# Side-chain swaps in a minibinder against a DNA repair methyltransferase

The target was methylated-DNA--protein-cysteine methyltransferase from Pseudomonadota.

Target sequence: MLANAIARRYASTMTICFIDSPVGRLSLEAEGEALCAVRWTNADEPPLDTPSRVLREATLQLKRYFERKLKRFDLPLLQHGTDFQKRVWAMMRDIPYGETATYGGMAMALGSGPRAVGMACGRNPIPIIVPCHRVLASGGKEGGFSGGRGLPTKRQLLAVEGVVLL

Starting binder sequence: SPLERLLFRTLVRNYEKASGRRPSERTRELAGDIAWAISRLIRKRRYDAALAVLRGQGLPRRAVDAAAAVIERARQ

This is the structural model for those sequences.
């Protein structure tokens, strides 16, 4: 019995695909018919499984986003996390395309502190689609970004949306 | 958003009037955070929460009262 056969049996509801994007190669993961992760990857080969409907739709929407033809993602998401993390991620989802928020402003709205909000933002399992790149430090300062090449990737995503940081 | 920009200008203008000086960069950053938070809470129709955020930041009464009027106007 090969480990691959066992893993395939237990992951029958989990699917993955890979796409190339202007911000690097991405893996997209779904649990059933809900997107649960977007990650930067160096993988060279396609996945063994056929992408689910949600992964095909996510791929299409990401392509349109980078072409500046889509400003709002419409995908079923499944985000695992604490209640606080989920509130932060939901608030990020509400930040419109081309707009930004600050960690401090979000913390005030949540009754929390900017460090706790920043930590939750950094643990976002679905970057780009859940727009952690739209959250900045006060005074227009970039803050952090844990995806791709870090802050250069954050700047690139903001630039797609017409946001220029000085 | 237009509401966020209105709240920011209202806070800064009335801070200047109350203190007699321009707000520091730190104070402008605080005003921006407050404006963002309040505009989001208004969008969620959480007007009392918006007022609580506003009143809890140690701003001069004049600035608080002016921004509170914006919140109450949004309530109806």
């Amino acid at each position: 019995m090969l480990a691959n056969a066992i893993a395939r049996r237990y992951a029958s509801t989990m699917t993955i695909c890979f796409i190339d994007s202007p911000v690097g190669r991405l893996s997209l993961e779904a649990e059933g018919e809900a997107l649960c992760a977007v990650r930067w990857t160096n993988a060279d080969e396609p996945p063994l499984d056929t992408p689910s409907r949600v992964l095909r739709e996510a791929t299409l929407q990401l392509k349109r986003y980078f072409e500046r033809k889509l400003k709002r993602f419409d995908l079923p998401l499944l985000q695992h996390g604490t209640d606080f993390q989920k509130r932060v991620w939901a608030m990020m989802r509400d930040i419109p395309y081309g707009e930004t928020a600050t960690y401090g402003g979000m913390a005030m709205a949540l009754g929390s502190g900017p460090r706790a909000v920043g930590m939750a933002c950094g643990r976002n399992p679905i970057p780009i689609i859940v727009p952690c790149h739209r959250v900045l430090a006060s005074g227009g300062k970039e803050g952090g970004f844990s995806g791709g090449r870090g802050l250069p990737t954050k700047r690139q995503l903001l630039a797609v949306e017409g946001v220029v940081l000085l | 958003s237009p509401l966020e920009r209105l709240l920011f200008r209202t806070l800064v203008r009335n801070y200047e009037k109350a203190s007699g000086r321009r707000p520091s960069e730190r104070t402008r950053e605080l005003a921006g955070d407050i404006a963002w938070a309040i505009s989001r809470l208004i969008r969620k129709r959480r007007y009392d929460a918006a007022l609580a955020v506003l009143r809890g930041q140690g701003l001069p009464r004049r600035a608080v009262d002016a921004a509170a009027a914006v919140i109450e106007r949004a309530r109806q």

All structures and effects on binding described here were computed, and none was tested by experiment.

## Step 1: W36Y

The first swap put tyrosine in place of W36, on the binder's second helix. The tryptophan lay against target residues M91, A101, G105 and M106 and hydrogen-bonded to the backbone of T100. For W36Y, predicted binding to the target was lower.

The variant could not be placed reliably on the target, leaving its contacts unknown. Tyrosine's single ring may have covered this surface less fully than tryptophan's fused pair. The starting design was kept.

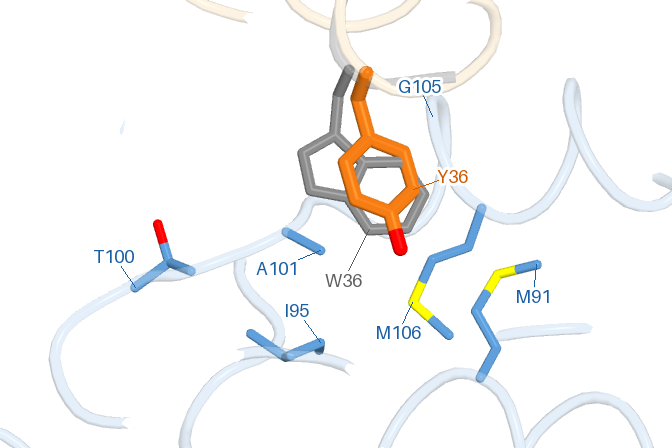
W36Y, with the old side chain in gray, the new one in orange, and target residues M91, I95, T100, A101, G105 and M106 in blue. Only one of the repeated predictions is pictured each time, with dashes for its possible hydrogen bonds; some don't hold up in repeat predictions, and the text doesn't count them.

## Step 2: Q57F

Q57, in a binder loop, rested against target M108 and was swapped for phenylalanine. Q57F registered as a large predicted regression from the best design so far.

No trustworthy bound arrangement emerged. Aromatic rings often pair well with methionine, but a rigid ring may not have fitted where the flexible, polar glutamine did. Q57 stayed.

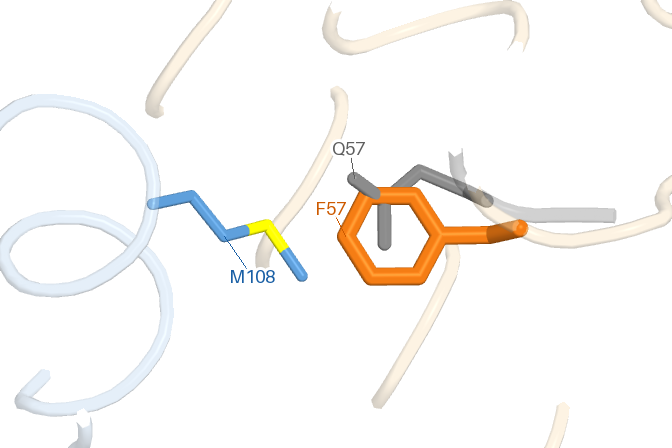
Q57F beside target M108.

## Step 3: I34A

I34, on the binder's second helix, also leaned on target M108 and was swapped for alanine. With I34A, the modeled association with the target seemed to improve.

The alanine only grazed M108. Since binder residues D33, V53 and Q57 met the same methionine, a smaller side chain may have eased crowding around it. I34A was carried forward.

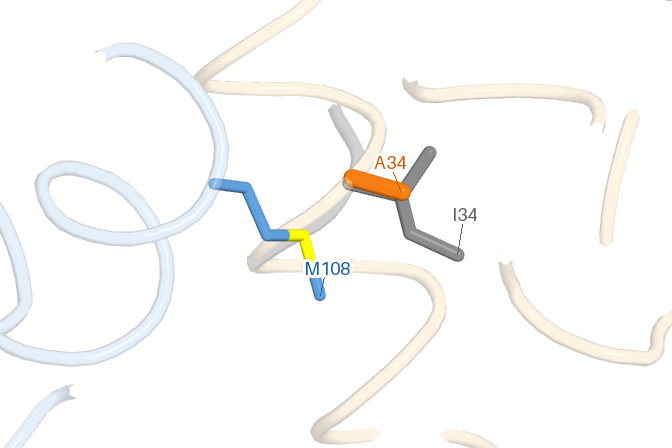
I34A beside target M108.

## Step 4: D33T

Threonine replaced D33, a second-helix binder residue that hydrogen-bonded to target T102 and S138 and sat against G104, G105 and M108. The D33T variant was predicted to associate far less readily than the best design so far.

Its position on the target was uncertain. Aspartate's carboxylate can accept hydrogen bonds through two oxygens, and threonine's lone hydroxyl probably could not serve both partners. D33 was retained.

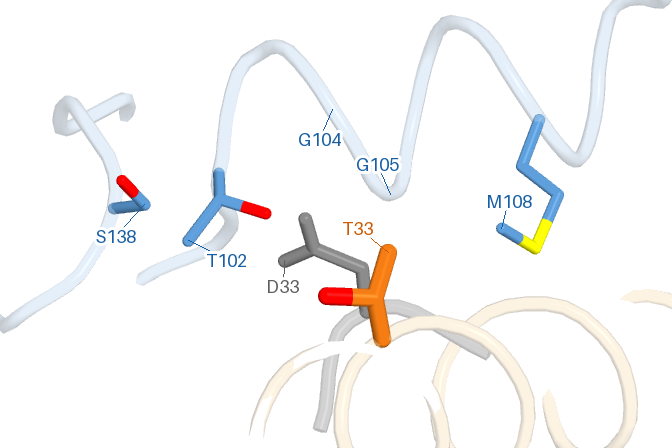
D33T among target residues T102, G104, G105, M108 and S138.

## Step 5: A34L

Binder A34, in light contact with target M108, was next swapped for leucine. With A34L in place, the modeled binder appeared to underperform the best design so far.

Leucine pressed against M108, but binder V53 and Q57 both lost their hold on that residue. The larger side chain seemingly made its own contact at its neighbors' expense. Alanine stayed.

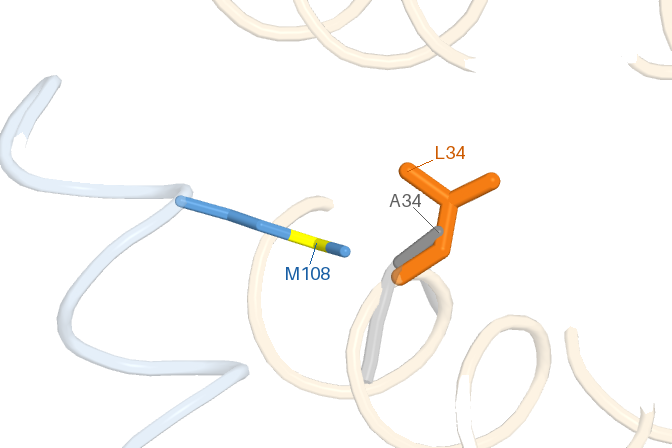
A34L beside target M108.

## Step 6: E29D

E29, on the binder's second helix, lay against S138 in a target loop and was swapped for aspartate. The thing to know about E29D was that it strengthened the predicted interaction.

D29 still met S138, and binder E25 gained a salt bridge to target K141. Aspartate keeps the charge while being one methylene shorter, which may have let the helix sit more comfortably beside the loop. The new bridge was not necessarily the cause. E29D was carried forward with I34A.

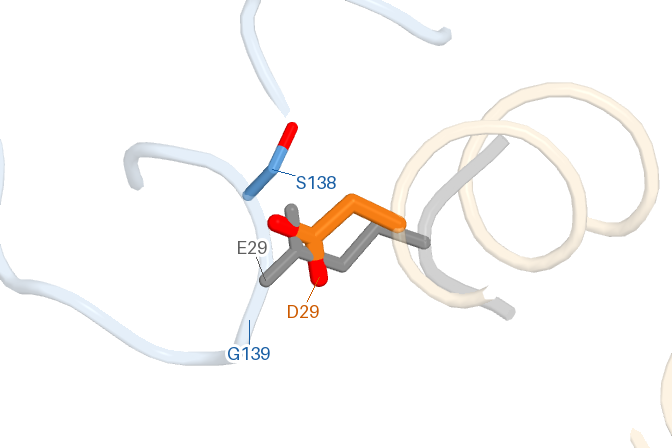
E29D near target S138 and G139.

## Step 7: D29Y

Tyrosine then replaced binder D29, which touched target S138. For D29Y, computed binding was lower than for the best design so far.

The ring reached both S138 and G139, but elsewhere the binder lost the E25 bridge to target K141, the W36 hydrogen bond to target T100 and the A37 contact with target G105. Making room for a bulky group probably shifted the helix. D29 was kept.

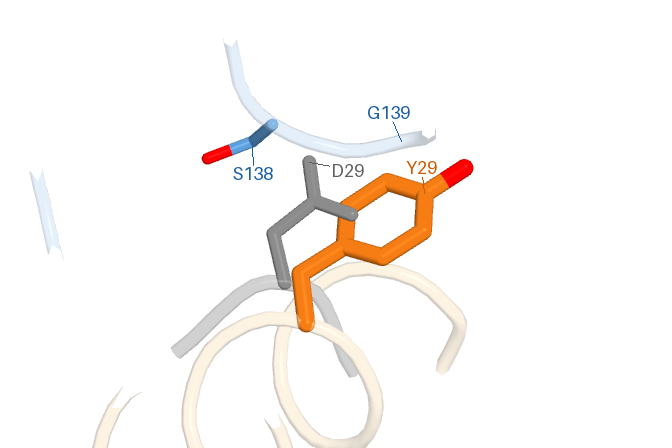
D29Y near target S138 and G139.

## Step 8: A34I

Binder A34, which now sat against target M108, was returned to the original isoleucine. A34I went down as a predicted regression from the best design so far.

Isoleucine also met M108, so the contacts alone did not explain the difference. Together with the leucine result, it suggested that space here was limited. A34 remained.

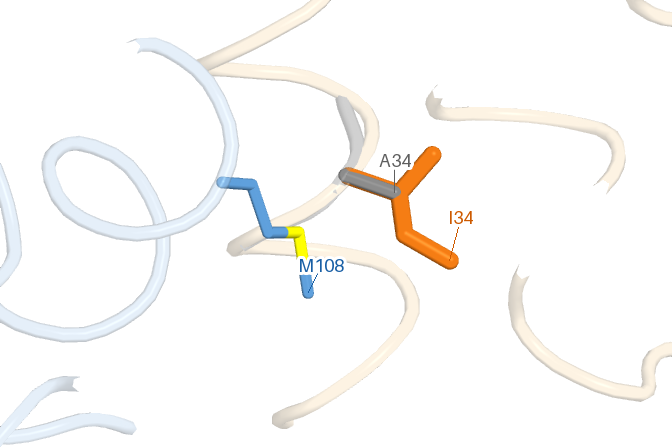
A34I beside target M108.

## Step 9: W36Y

Tyrosine was tried again at binder position 36, now alongside I34A and E29D. W36 still covered target M91, A101, G105 and M106 and bonded to the T100 backbone. With W36Y, the modeled association seemed to deteriorate sharply.

Tyrosine kept A101, G105 and M106 but gave up M91 and the hydrogen bond. Binder E25 also parted from target K141, and binder A37 from target G105. An aromatic ring alone was apparently insufficient without tryptophan's breadth and ring NH. W36 was kept.

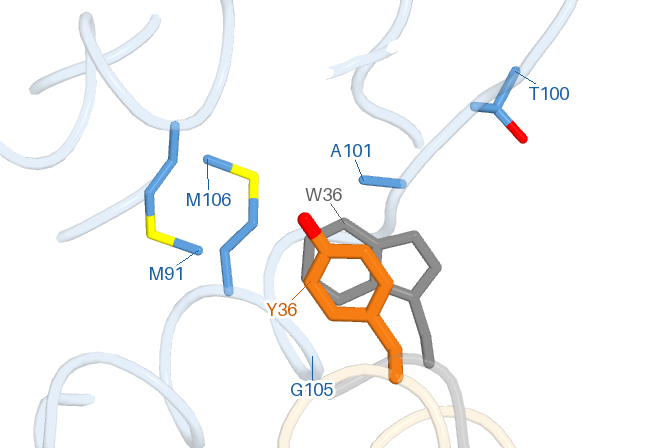
W36Y among target residues M91, T100, A101, G105 and M106.

## Step 10: L30V

L30, on the binder's second helix, only brushed target M108 and was swapped for valine. The L30V variant was expected to associate about as readily as the best design so far.

Valine made similarly faint contact, suggesting that neither side chain contributed much to the interface. The swap was not adopted.

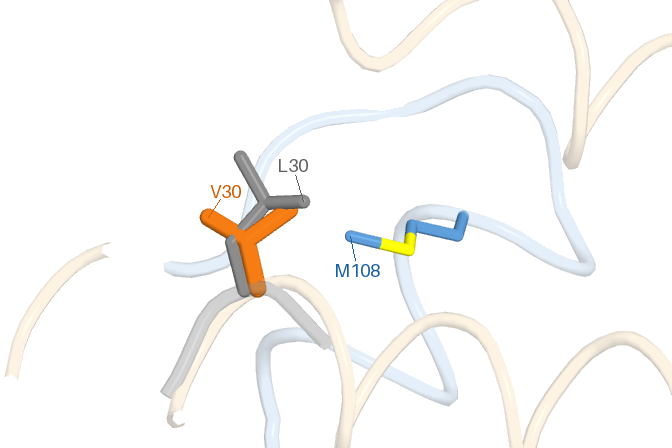
L30V near target M108.

## Step 11: W36I

Isoleucine replaced binder W36, the residue spanning target M91, A101, G105 and M106 and bonded to the T100 backbone. With W36I in place, the binder was predicted to fall far short of the best design so far.

The modeling gave no dependable placement. Isoleucine is hydrophobic, but it lacks both a broad flat face and a side-chain hydrogen-bond donor, which likely mattered here. Tryptophan stayed.

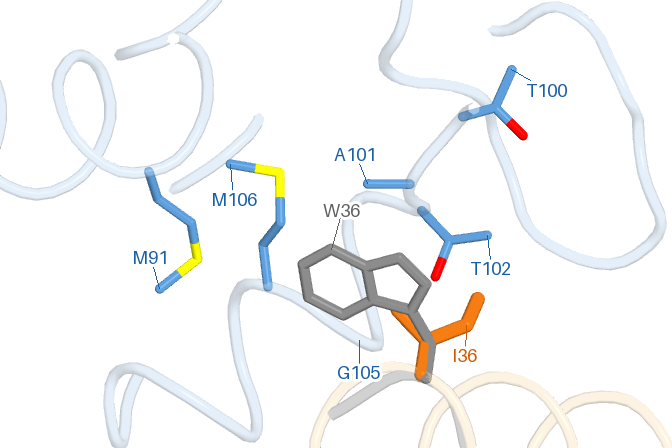
W36I, laid onto the earlier design's pose, with target residues M91, T100, A101, T102, G105 and M106.

## Step 12: E25Q

E25, on the binder's second helix, formed a salt bridge with target K141 and was swapped for its neutral counterpart, glutamine. The point about E25Q was that it left the predicted interaction essentially alone.

Q25 had no consistent contact with the target. The bridge therefore seemed to be worth little, as is common when water competes for charged groups. The best design so far kept E25.

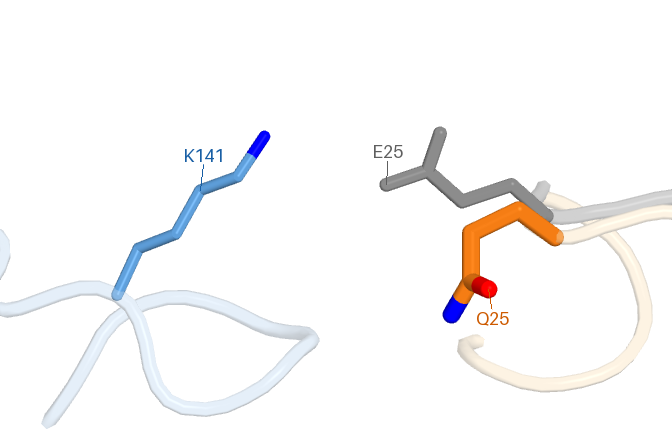
E25Q with target K141.

## Step 13: A49K

A49, on the binder's third helix, made no lasting target contact and was swapped for lysine. For A49K, predicted binding held roughly steady.

The longer side chain just reached target M108 and A109. Neither offers a partner for a positive charge, and so glancing a touch probably added little. A49 was retained.

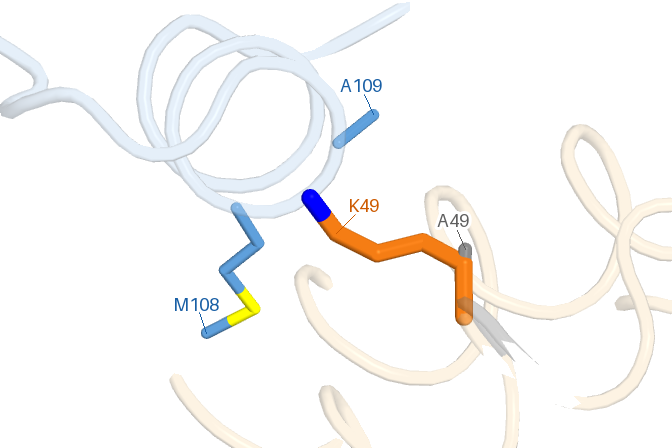
A49K near target M108 and A109.

## Step 14: D33T

Threonine was tried again at binder position 33, this time with E29D present. D33 still hydrogen-bonded to target T102 and S138 and lay against G104, G105 and M108. D33T marked a large computed regression from the best design so far.

Once more, no reliable complex was obtained. The same result in two backgrounds suggested a dependence on aspartate's hydrogen bonds, although threonine's branched shape, less suited to helices, could also have contributed. D33 stayed.

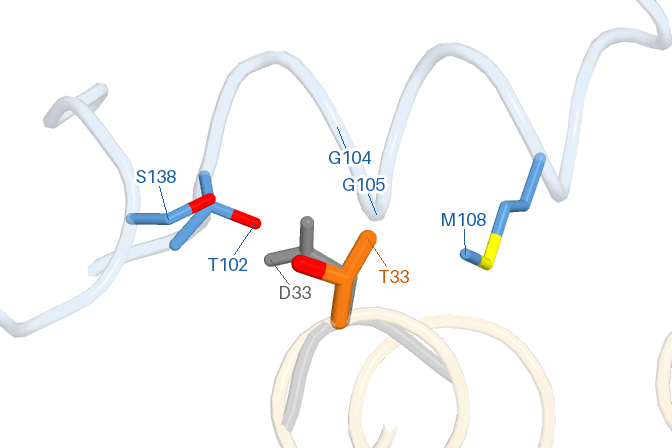
D33T, superimposed on the earlier design's pose, with target residues T102, G104, G105, M108 and S138.

## Step 15: W36G

Glycine took the place of binder W36, which met target M91, A101, G105, M106 and the T100 backbone. With W36G, the predicted association seemed to deteriorate greatly.

Where the variant would sit was unclear. Having no side chain, glycine presumably left this patch uncovered, and it may also have loosened the helix. W36 remained.

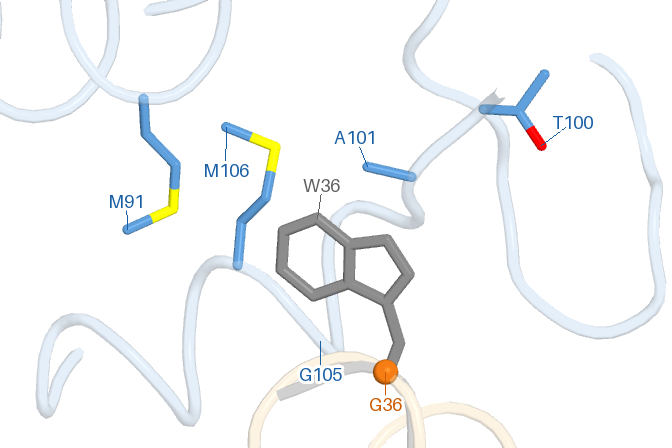
W36G, laid onto the earlier design's pose, with target residues M91, T100, A101, G105 and M106.

## Step 16: R40W

R40, on the binder's second helix, lay against target M91 and formed a salt bridge with D94. It was swapped for tryptophan. The R40W variant was predicted to associate far more readily than the best design so far.

W40 rested on both M91 and D94, and binder L41 gained a contact with target A109. The broad ring probably covered the methionine well enough to outweigh the lost bridge, while binder K44 still paired with target D94. R40W was carried forward.

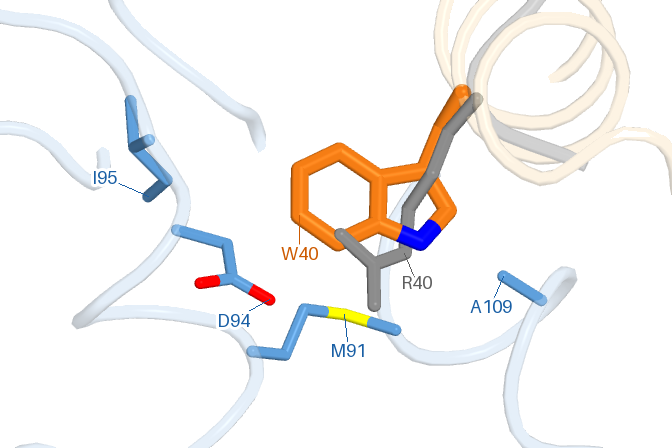
R40W with target residues M91, D94, I95 and A109.

## The resulting design and what the predictions favored

The best design overall combined E29D, I34A and R40W. Its predicted binding was far better than that of the starting binder, and its interface was modeled with confidence.

Final binder sequence: SPLERLLFRTLVRNYEKASGRRPSERTRDLAGDAAWAISWLIRKRRYDAALAVLRGQGLPRRAVDAAAAVIERARQ

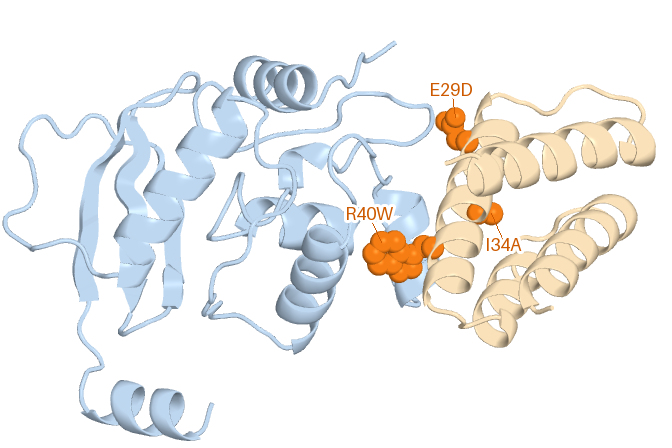
The whole final complex, with the target in pale blue, the binder in pale orange and the side chains that differ from the start as orange spheres.

The predictions favored an interface carried by the binder's second helix, above all by positions 33, 36 and 40. Aspartate suited position 33, where it hydrogen-bonded to target T102 and S138. Tryptophan suited position 36, covering target M91, A101, G105 and M106 while bonding to the T100 backbone. A second tryptophan at 40, over target M91 and D94, was much preferred to arginine.

Around these anchors, the models favored compact binder side chains: aspartate at 29 beside target S138, and alanine at 34 beside target M108, which binder V53 and Q57 also touched. Binder positions 25, 30 and 49 each tolerated the one swap tried, without benefit.

The predictions argued against shrinking binder W36, putting threonine at 33, adding bulk at 29 or 34, or placing phenylalanine at 57. Close fit and well-placed hydrogen bonds appeared to matter more to this target than the salt bridges made by binder E25 or R40.